A phenylalanine near the end of Hcp, the type VI secretion system tube protein from Methylocystaceae, lies in a hydrophobic patch of β-sheet. A 63-residue minibinder lays its helix across this patch and pairs its third strand with the sheet's edge.

Target sequence: MAVDAFLKIDGVKGESKVKGMNDWIDILDVNFSIHNRASSHYGGGQGVGRADFGDISFVKRYDKASPTLMLFCANGKHIDKVEVILRKAGGDNALDFLKIEMKRCFVTSVVPSGLTSGDGMEQLSLSFEEFDLTYQEQDEKGKKADAAKFFYDVKAQEKKN

Starting binder: DDDDVEERLAPMAKAFSLGLELLFDGKLDRPVTLTVVFEDGSIIRVQVDSEDGTVSFSYRRPR

In silico complex, binder last:
Amino acid sequence: MAVDAFLKIDGVKGESKVKGMNDWIDILDVNFSIHNRASSHYGGGQGVGRADFGDISFVKRYDKASPTLMLFCANGKHIDKVEVILRKAGGDNALDFLKIEMKRCFVTSVVPSGLTSGDGMEQLSLSFEEFDLTYQEQDEKGKKADAAKFFYDVKAQEKKN
Amino acid sequence: DDDDVEERLAPMAKAFSLGLELLFDGKLDRPVTLTVVFEDGSIIRVQVDSEDGTVSFSYRRPR
């Protein structure tokens, strides 16, 4: 079973030709974390800790999206929506089992690597004001089943079920 | 076996959601690390670090 990851950033065209993912960006890595000192074992009992969302980061190969992303980073372009999809490939039934949707994003860094080696990769980081994650289960018959969801509005400092 | 991967992935997603709920409520009490390795060598990992009050997610494709 192969797993593919795709990134869509409003106003940016990538090179994917995968069905349903035309012009999405192919990505190799996704990473993010959330920290809350109030939940830390070493945080004091008085922690009115504000959750601190780290930027979400990606690793991707250079593609036609790269110059656009560098421009957006340099000029502080406000991006309305960013989507990440992890797709389970193979068999008769591909399934988009993880979806992350973020709103009101900025490109916070683009760090190239491998330019002299010919491997042409870059690390991309984004900030966001809303974060929506959905995991989609598949039942025994290959149909959609239960979903696990998480939503947080970073600006309002509020989670919603 | 694709069904085996699916069976591990669903508990990971539910643990991740619960970990985030507990994080925001300030109620993380124990560490959890869940890892799924796919047949192509891709890895998804969810880590709950109650010492630091951190929940993290990573996906990595083999190069």

That phenylalanine is target Phe150, and the paired edge runs from target Leu28 to Asn36. All substitutions are in the binder. Every structure and binding effect here comes from computation, not measurement.

## Trial 1: Ala13, Leu20, Leu23, Glu39

It would seem that isoleucine in place of Ala13, tyrosine in place of Leu20, phenylalanine in place of Leu23 and aspartate in place of Glu39 leave predicted affinity lower. On the helix, Ile13 adds target Leu98, and Tyr20 adds target Ile34 and Tyr152. Position 23, however, loses its packing against target Ile34 and its backbone hydrogen bonds to target Asn36 and Ser39, which may outweigh those gains.

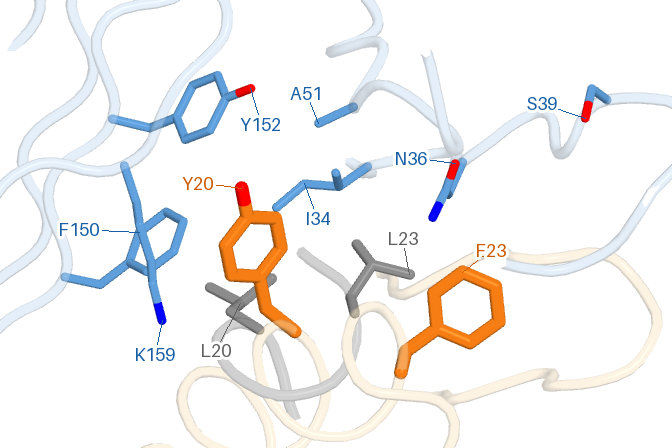
Phenylalanine in place of Leu23 and tyrosine in place of Leu20, old side chains gray and new ones orange, with target Ile34, Asn36 and Phe150 in blue. The close-ups each come from a single predicted structure, whose polar contacts are dashed; a bond that most other predictions lack is treated as absent in the text.

## Trial 2: Lys14, Leu22, Leu28, Ser56

Relative to the running best, tyrosines in place of Lys14 and Leu22, isoleucine in place of Leu28 and glutamine in place of Ser56 make a poorer predicted binder. Gln56 settles against target Ser33, but the helix loses its salt bridge to target Glu137, and binder positions 22, 23 and 28 let go of target Ser39. Either loss could be responsible.

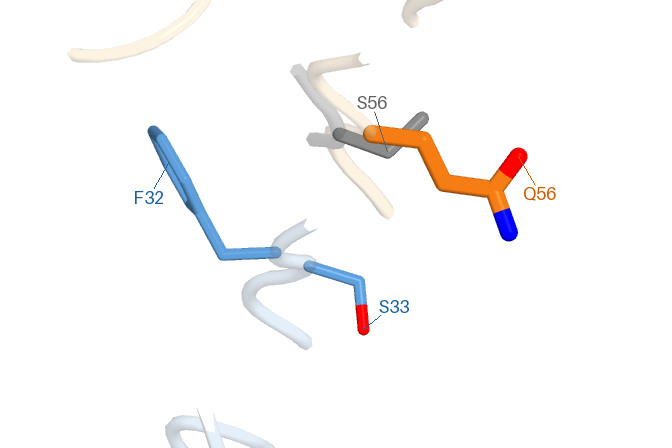
Glutamine in place of Ser56, beside target Phe32 and Ser33.

## Trial 3: Glu6, Phe24

The computed outcome of glutamine in place of Glu6 and isoleucine in place of Phe24 is a more stable complex, and both carry forward. At the helix's end, Ile24 gives up target Ala51, keeps target Phe53, Phe150 and Tyr152, and adds target Lys159 and a backbone hydrogen bond to target Asn36. Position 6 loses its salt bridge to target Lys88. The smaller residue at 24 may seat the helix better, though neither substitution is tested alone.

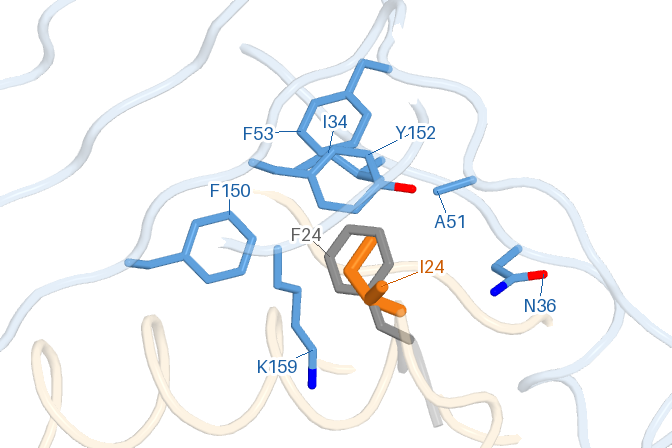
Isoleucine in place of Phe24, among target Asn36, Phe53, Phe150 and Tyr152.

## Trial 4: Leu22

Phenylalanine in place of Leu22 would seem to leave predicted affinity much lower. The backbone hydrogen bond from this helix position to target Ser39 disappears, as do some distant contacts with target Met1 and Tyr42. Since leucine's contact is through its backbone, the ring probably acts indirectly, by shifting how the binder sits.

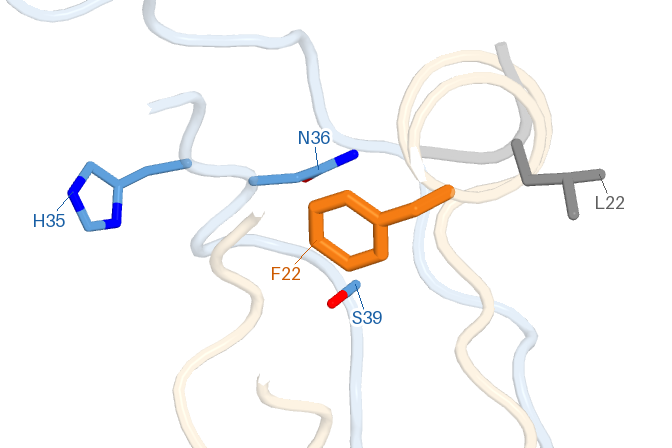
Phenylalanine in place of Leu22, near target His35, Asn36 and Ser39.

## Trial 5: Ser17

Relative to the running best, isoleucine in place of Ser17 makes a better predicted binder, and it is kept. Midway along the helix, serine only grazes target Ala148 and Lys149, whereas isoleucine rests against target Leu133, Ala148 and Phe150. The likely gain is burial of a hydrophobic surface that the small polar side chain leaves uncovered.

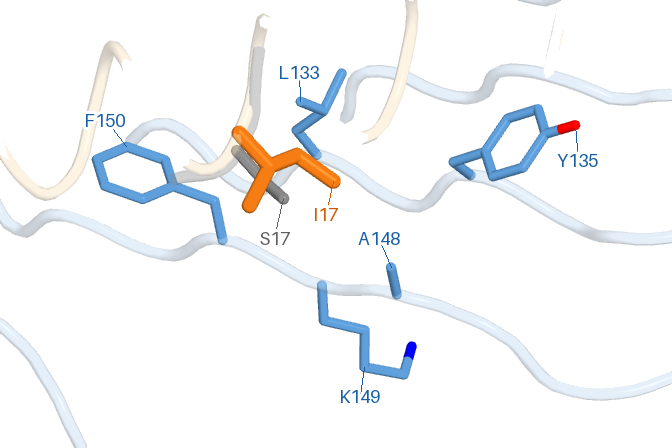
Isoleucine in place of Ser17, with target Leu133, Ala148 and Phe150.

## Trial 6: Ala13, Phe38

The modelled outcome of valines in place of Ala13 and Phe38 is a greatly destabilized complex. No reliable binding arrangement emerges, so the new contacts are unknown. Valine suits a helix less well than alanine, and at strand position 38 it may be too short to cover target Met1 and Val3 as the ring does.

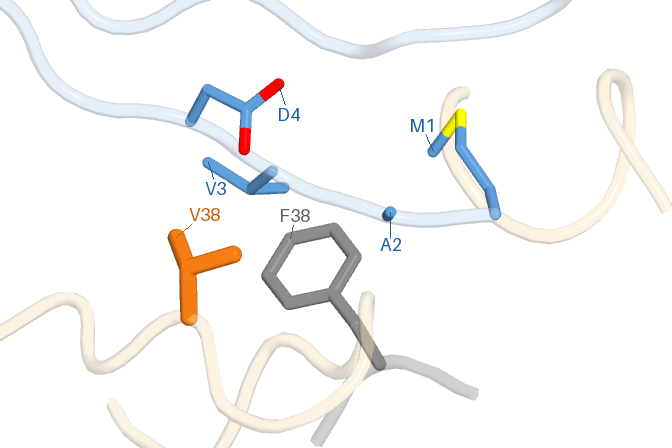
Valine in place of Phe38, overlaid on the earlier design's pose by target Met1 and Val3.

## Trial 7: Leu9, Leu23, Ile24, Glu51

It would seem that aspartate in place of Leu9, isoleucine in place of Leu23, glycine in place of Ile24 and lysine in place of Glu51 leave predicted affinity far lower. The binder cannot be placed with confidence. Plausibly, a charge is unwelcome where Leu9 meets target Phe97, and glycine offers nothing to the aromatic cluster around binder Ile24.

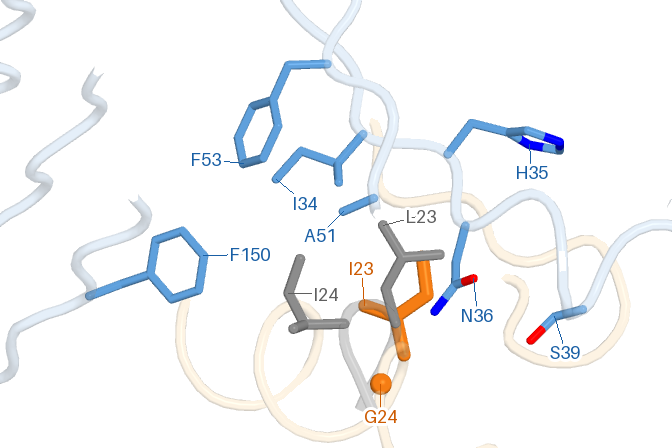
Glycine in place of Ile24 and isoleucine in place of Leu23, with target Ile34, Asn36 and Phe53.

## Trial 8: Glu51

Relative to the running best, aspartate in place of Glu51 makes an equivalent predicted binder and is not adopted. This loop residue shifts its packing from target His41 to Tyr42 and gains a hydrogen bond to target Ser40. Its backbone bond to target His41 persists, which may be why shortening matters little.

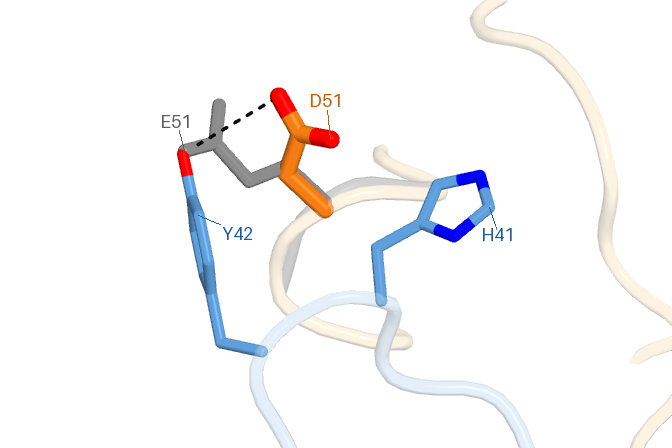
Aspartate in place of Glu51, beside target His41 and Tyr42.

## Trial 9: Leu20

The computed outcome of methionine in place of Leu20 is essentially unchanged stability, so the running best stands. Both side chains reach from the helix to target Ile34 and Phe150, and methionine also meets target Phe131. One aliphatic side chain apparently fills this space about as well as the other.

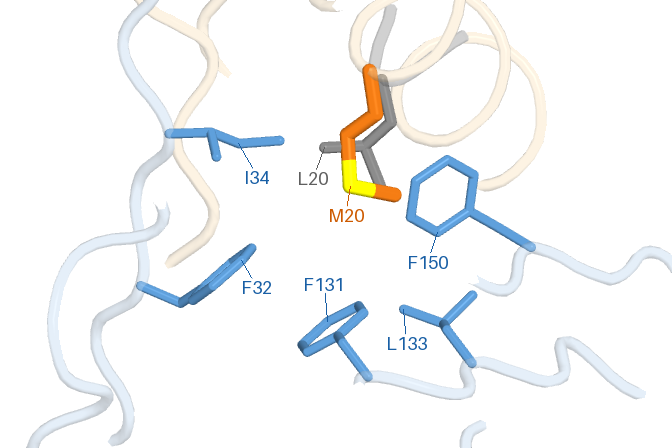
Methionine in place of Leu20, among target Ile34, Phe131 and Phe150.

## Trial 10: Lys27, Glu39, Phe57, Arg61

Serine in place of Lys27, valine in place of Glu39 and tyrosines in place of Phe57 and Arg61 would seem to leave predicted affinity far lower. There is no trustworthy pose to inspect. Tyr61 cannot reproduce arginine's salt bridge to target Asp4, and Tyr57 might bury a hydroxyl near target Leu98, but the cause remains open.

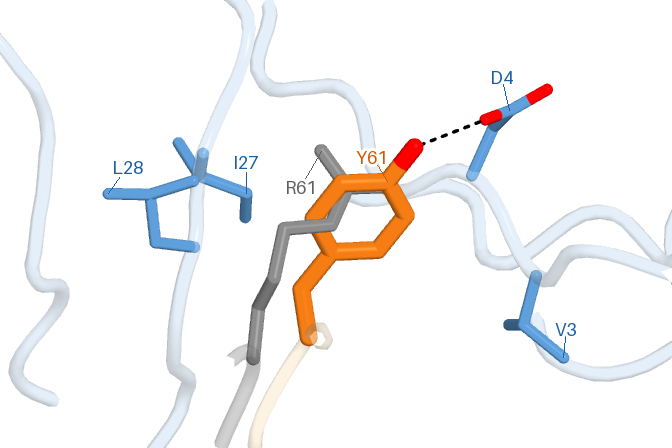
Tyrosine in place of Arg61, with target Val3, Asp4 and Leu28.

## Trial 11: Glu39, Thr54

Against the running best, arginine in place of Glu39 and methionine in place of Thr54 make a comparable predicted binder, and neither is kept. Strand position 54 trades a hydrogen bond to target His35 for packing against target Ser33 and His35. Arg39 retains only the backbone bond to target Met1. Gains and losses may cancel.

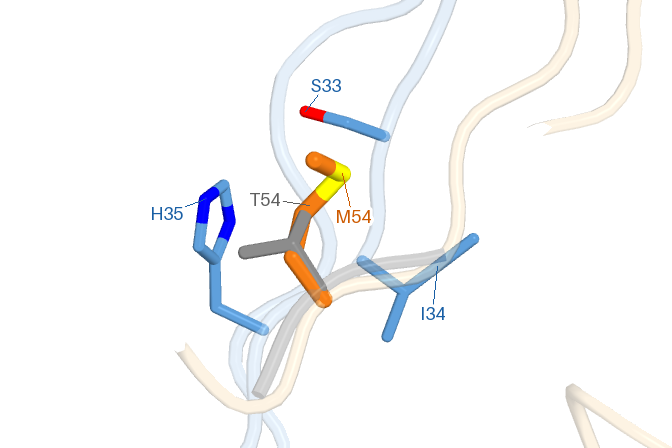
Methionine in place of Thr54, beside target Ser33 and His35.

## Trial 12: Glu21, Glu39, Asp40, Arg61

With phenylalanine in place of Glu21, glutamines in place of Glu39 and Asp40, and isoleucine in place of Arg61, the predicted outcome is a much less stable complex. The binder's placement is uncertain. Removing the positive charge facing target Asp4 is again a suspect, as is altering the loop against target Met1 and Ala2.

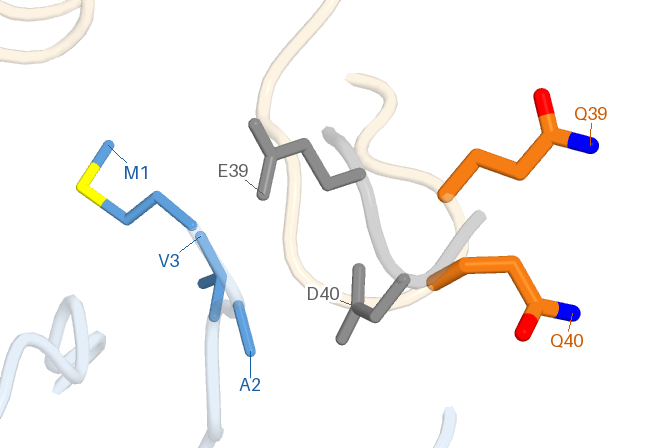
Glutamines in place of Asp40 and Glu39, overlaid on the earlier design's pose by target Met1, Ala2 and Val3.

## Trial 13: Arg60

It would seem that glutamine in place of Arg60 leaves predicted affinity about where it was, so arginine stays. On the third strand, arginine leans on target Asp29 without a salt bridge, while glutamine hardly reaches it. That contact probably contributes little.

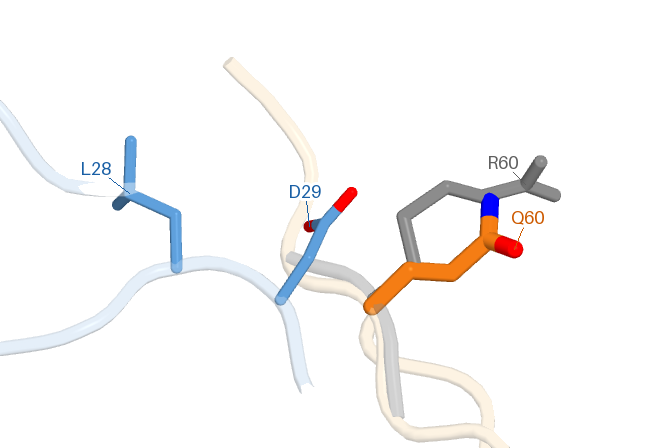
Glutamine in place of Arg60, near target Leu28 and Asp29.

## Trial 14: Leu20, Val55

Relative to the running best, phenylalanine in place of Leu20 and alanine in place of Val55 make a far poorer predicted binder. Phe20 keeps leucine's partners and adds target Phe32, and Ala55 still pairs with the backbone of target Ile34, so the contacts do not explain the drop. Crowding by the ring or alanine's weaker strand preference could contribute.

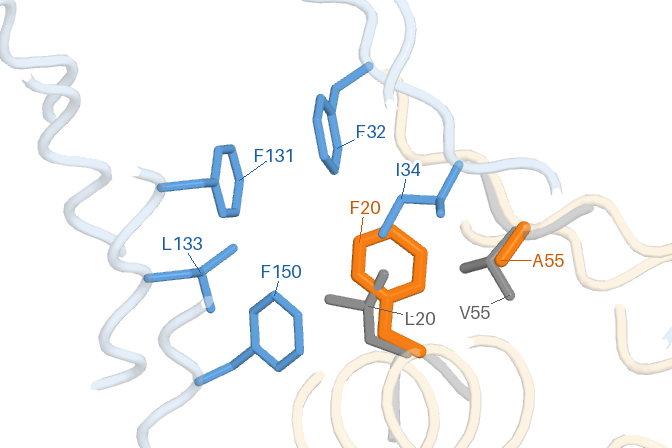
Phenylalanine in place of Leu20 and alanine in place of Val55, with target Phe32, Ile34 and Phe150.

## Trial 15: Phe38, Ser56

The modelled outcome of tyrosine in place of Phe38 and leucine in place of Ser56 is a severely destabilized complex, with no dependable pose. A hydroxyl may fit badly where Phe38 meets target Met1 and Val3, or leucine may be awkward beside target Ser33.

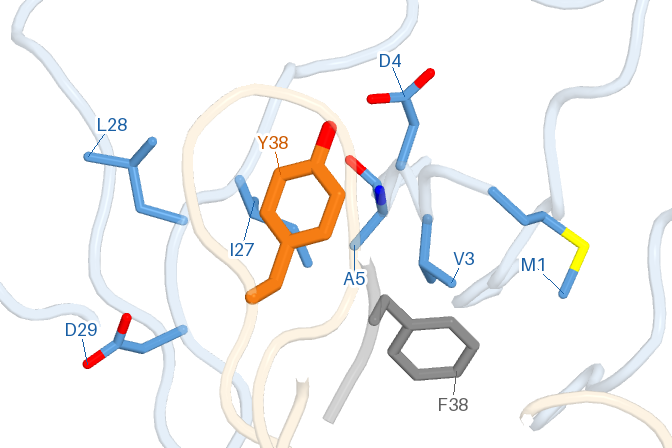
Tyrosine in place of Phe38, overlaid on the earlier design's pose near target Met1, Val3 and Ala5.

## Trial 16: Ala13, Leu20, Glu39, Arg61

It would seem that methionines in place of Ala13 and Leu20, proline in place of Glu39 and lysine in place of Arg61 leave predicted affinity higher, and all carry forward. Met13 keeps target Tyr135 and extends to target Leu98. Pro39 loses the hydrogen bonds to target Met1 but still rests on it, and Lys61 preserves arginine's contacts, including the salt bridge to target Asp4. Met20 alone is neutral in trial 9, so fuller packing at 13 or a stiffer loop at 39 may be helping, though neither is isolated.

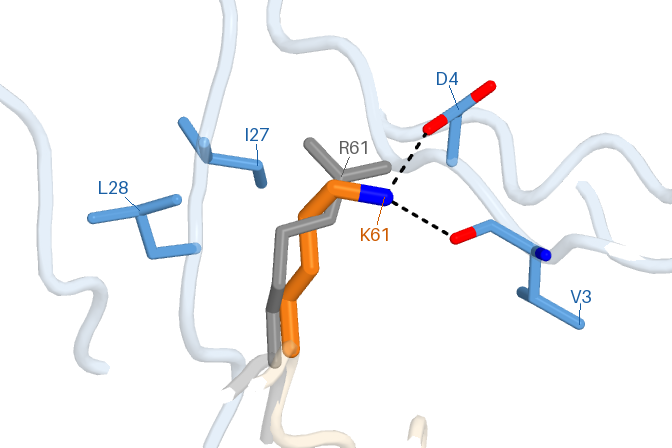
Lysine in place of Arg61, with target Val3, Asp4 and Leu28.

## Trial 17: Tyr59

Relative to the running best, phenylalanine in place of Tyr59 makes an equivalent predicted binder and is not kept. The hydrogen bond to the backbone of target Val3 goes, but the ring stays against target Val3, Ala5, Val30 and Leu86. The hydroxyl appears dispensable at this strand position.

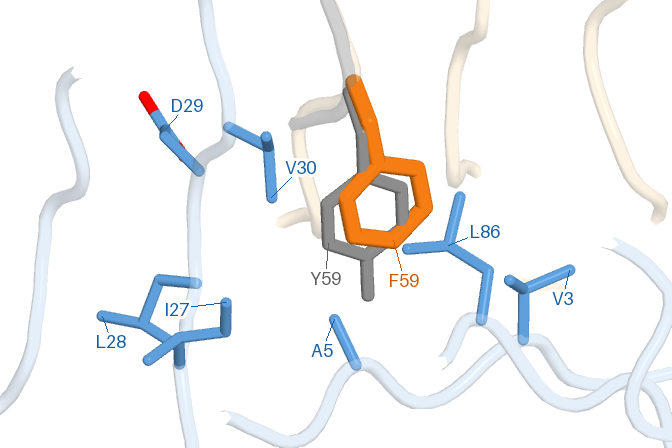
Phenylalanine in place of Tyr59, among target Val3, Ala5, Val30 and Leu86.

## Trial 18: Ser50, Tyr59

The computed outcome of glycine in place of Ser50 and phenylalanine in place of Tyr59 is a complex of similar stability, leaving the running best unchanged. Phe59 behaves as before, and Gly50 loses the backbone hydrogen bond to target His41, suggesting that this loop contact adds little.

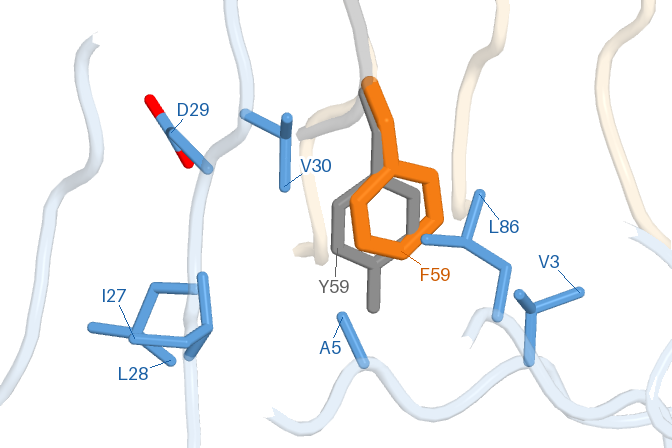
Phenylalanine in place of Tyr59, with target Val3, Leu28, Val30 and Leu86.

## What this target wants

The overall best is the trial 16 design, predicted to bind far better than the start. It carries Gln6, Met13, Ile17, Met20, Ile24, Pro39 and Lys61.

Final binder: DDDDVQERLAPMMKAFILGMELLIDGKLDRPVTLTVVFPDGSIIRVQVDSEDGTVSFSYRKPR

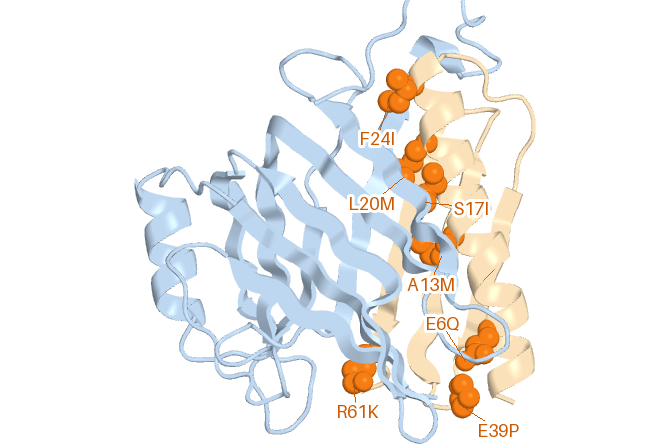
The whole final complex, target pale blue and binder pale orange, with side chains that differ from the start as orange spheres.

The predictions favor a helix with nonaromatic hydrophobic side chains at binder positions 13, 17, 20 and 24, covering the target sheet from Leu98 and Tyr135 to Phe150 and Phe53. Isoleucine at 17 has the cleanest support. They also favor keeping binder Leu22 and Leu23, whose backbones hold target Ser39.

Along the target's edge, the favored designs pair their third strand through the backbone, with an aromatic ring at binder position 59, a positive charge at 61 facing target Asp4, and binder Phe38 over target Met1 and Val3. Binder positions 39, 50, 51, 54 and 60 accept some variation.

The clearest thing to avoid is phenylalanine at binder position 22. Aromatics at 20, β-branched residues at 13, replacements for Phe38, an uncharged 61 and loss of hydrophobic bulk at 9, 24 or 55 also accompany weaker predicted binding, but only alongside other substitutions, so those warnings are less certain.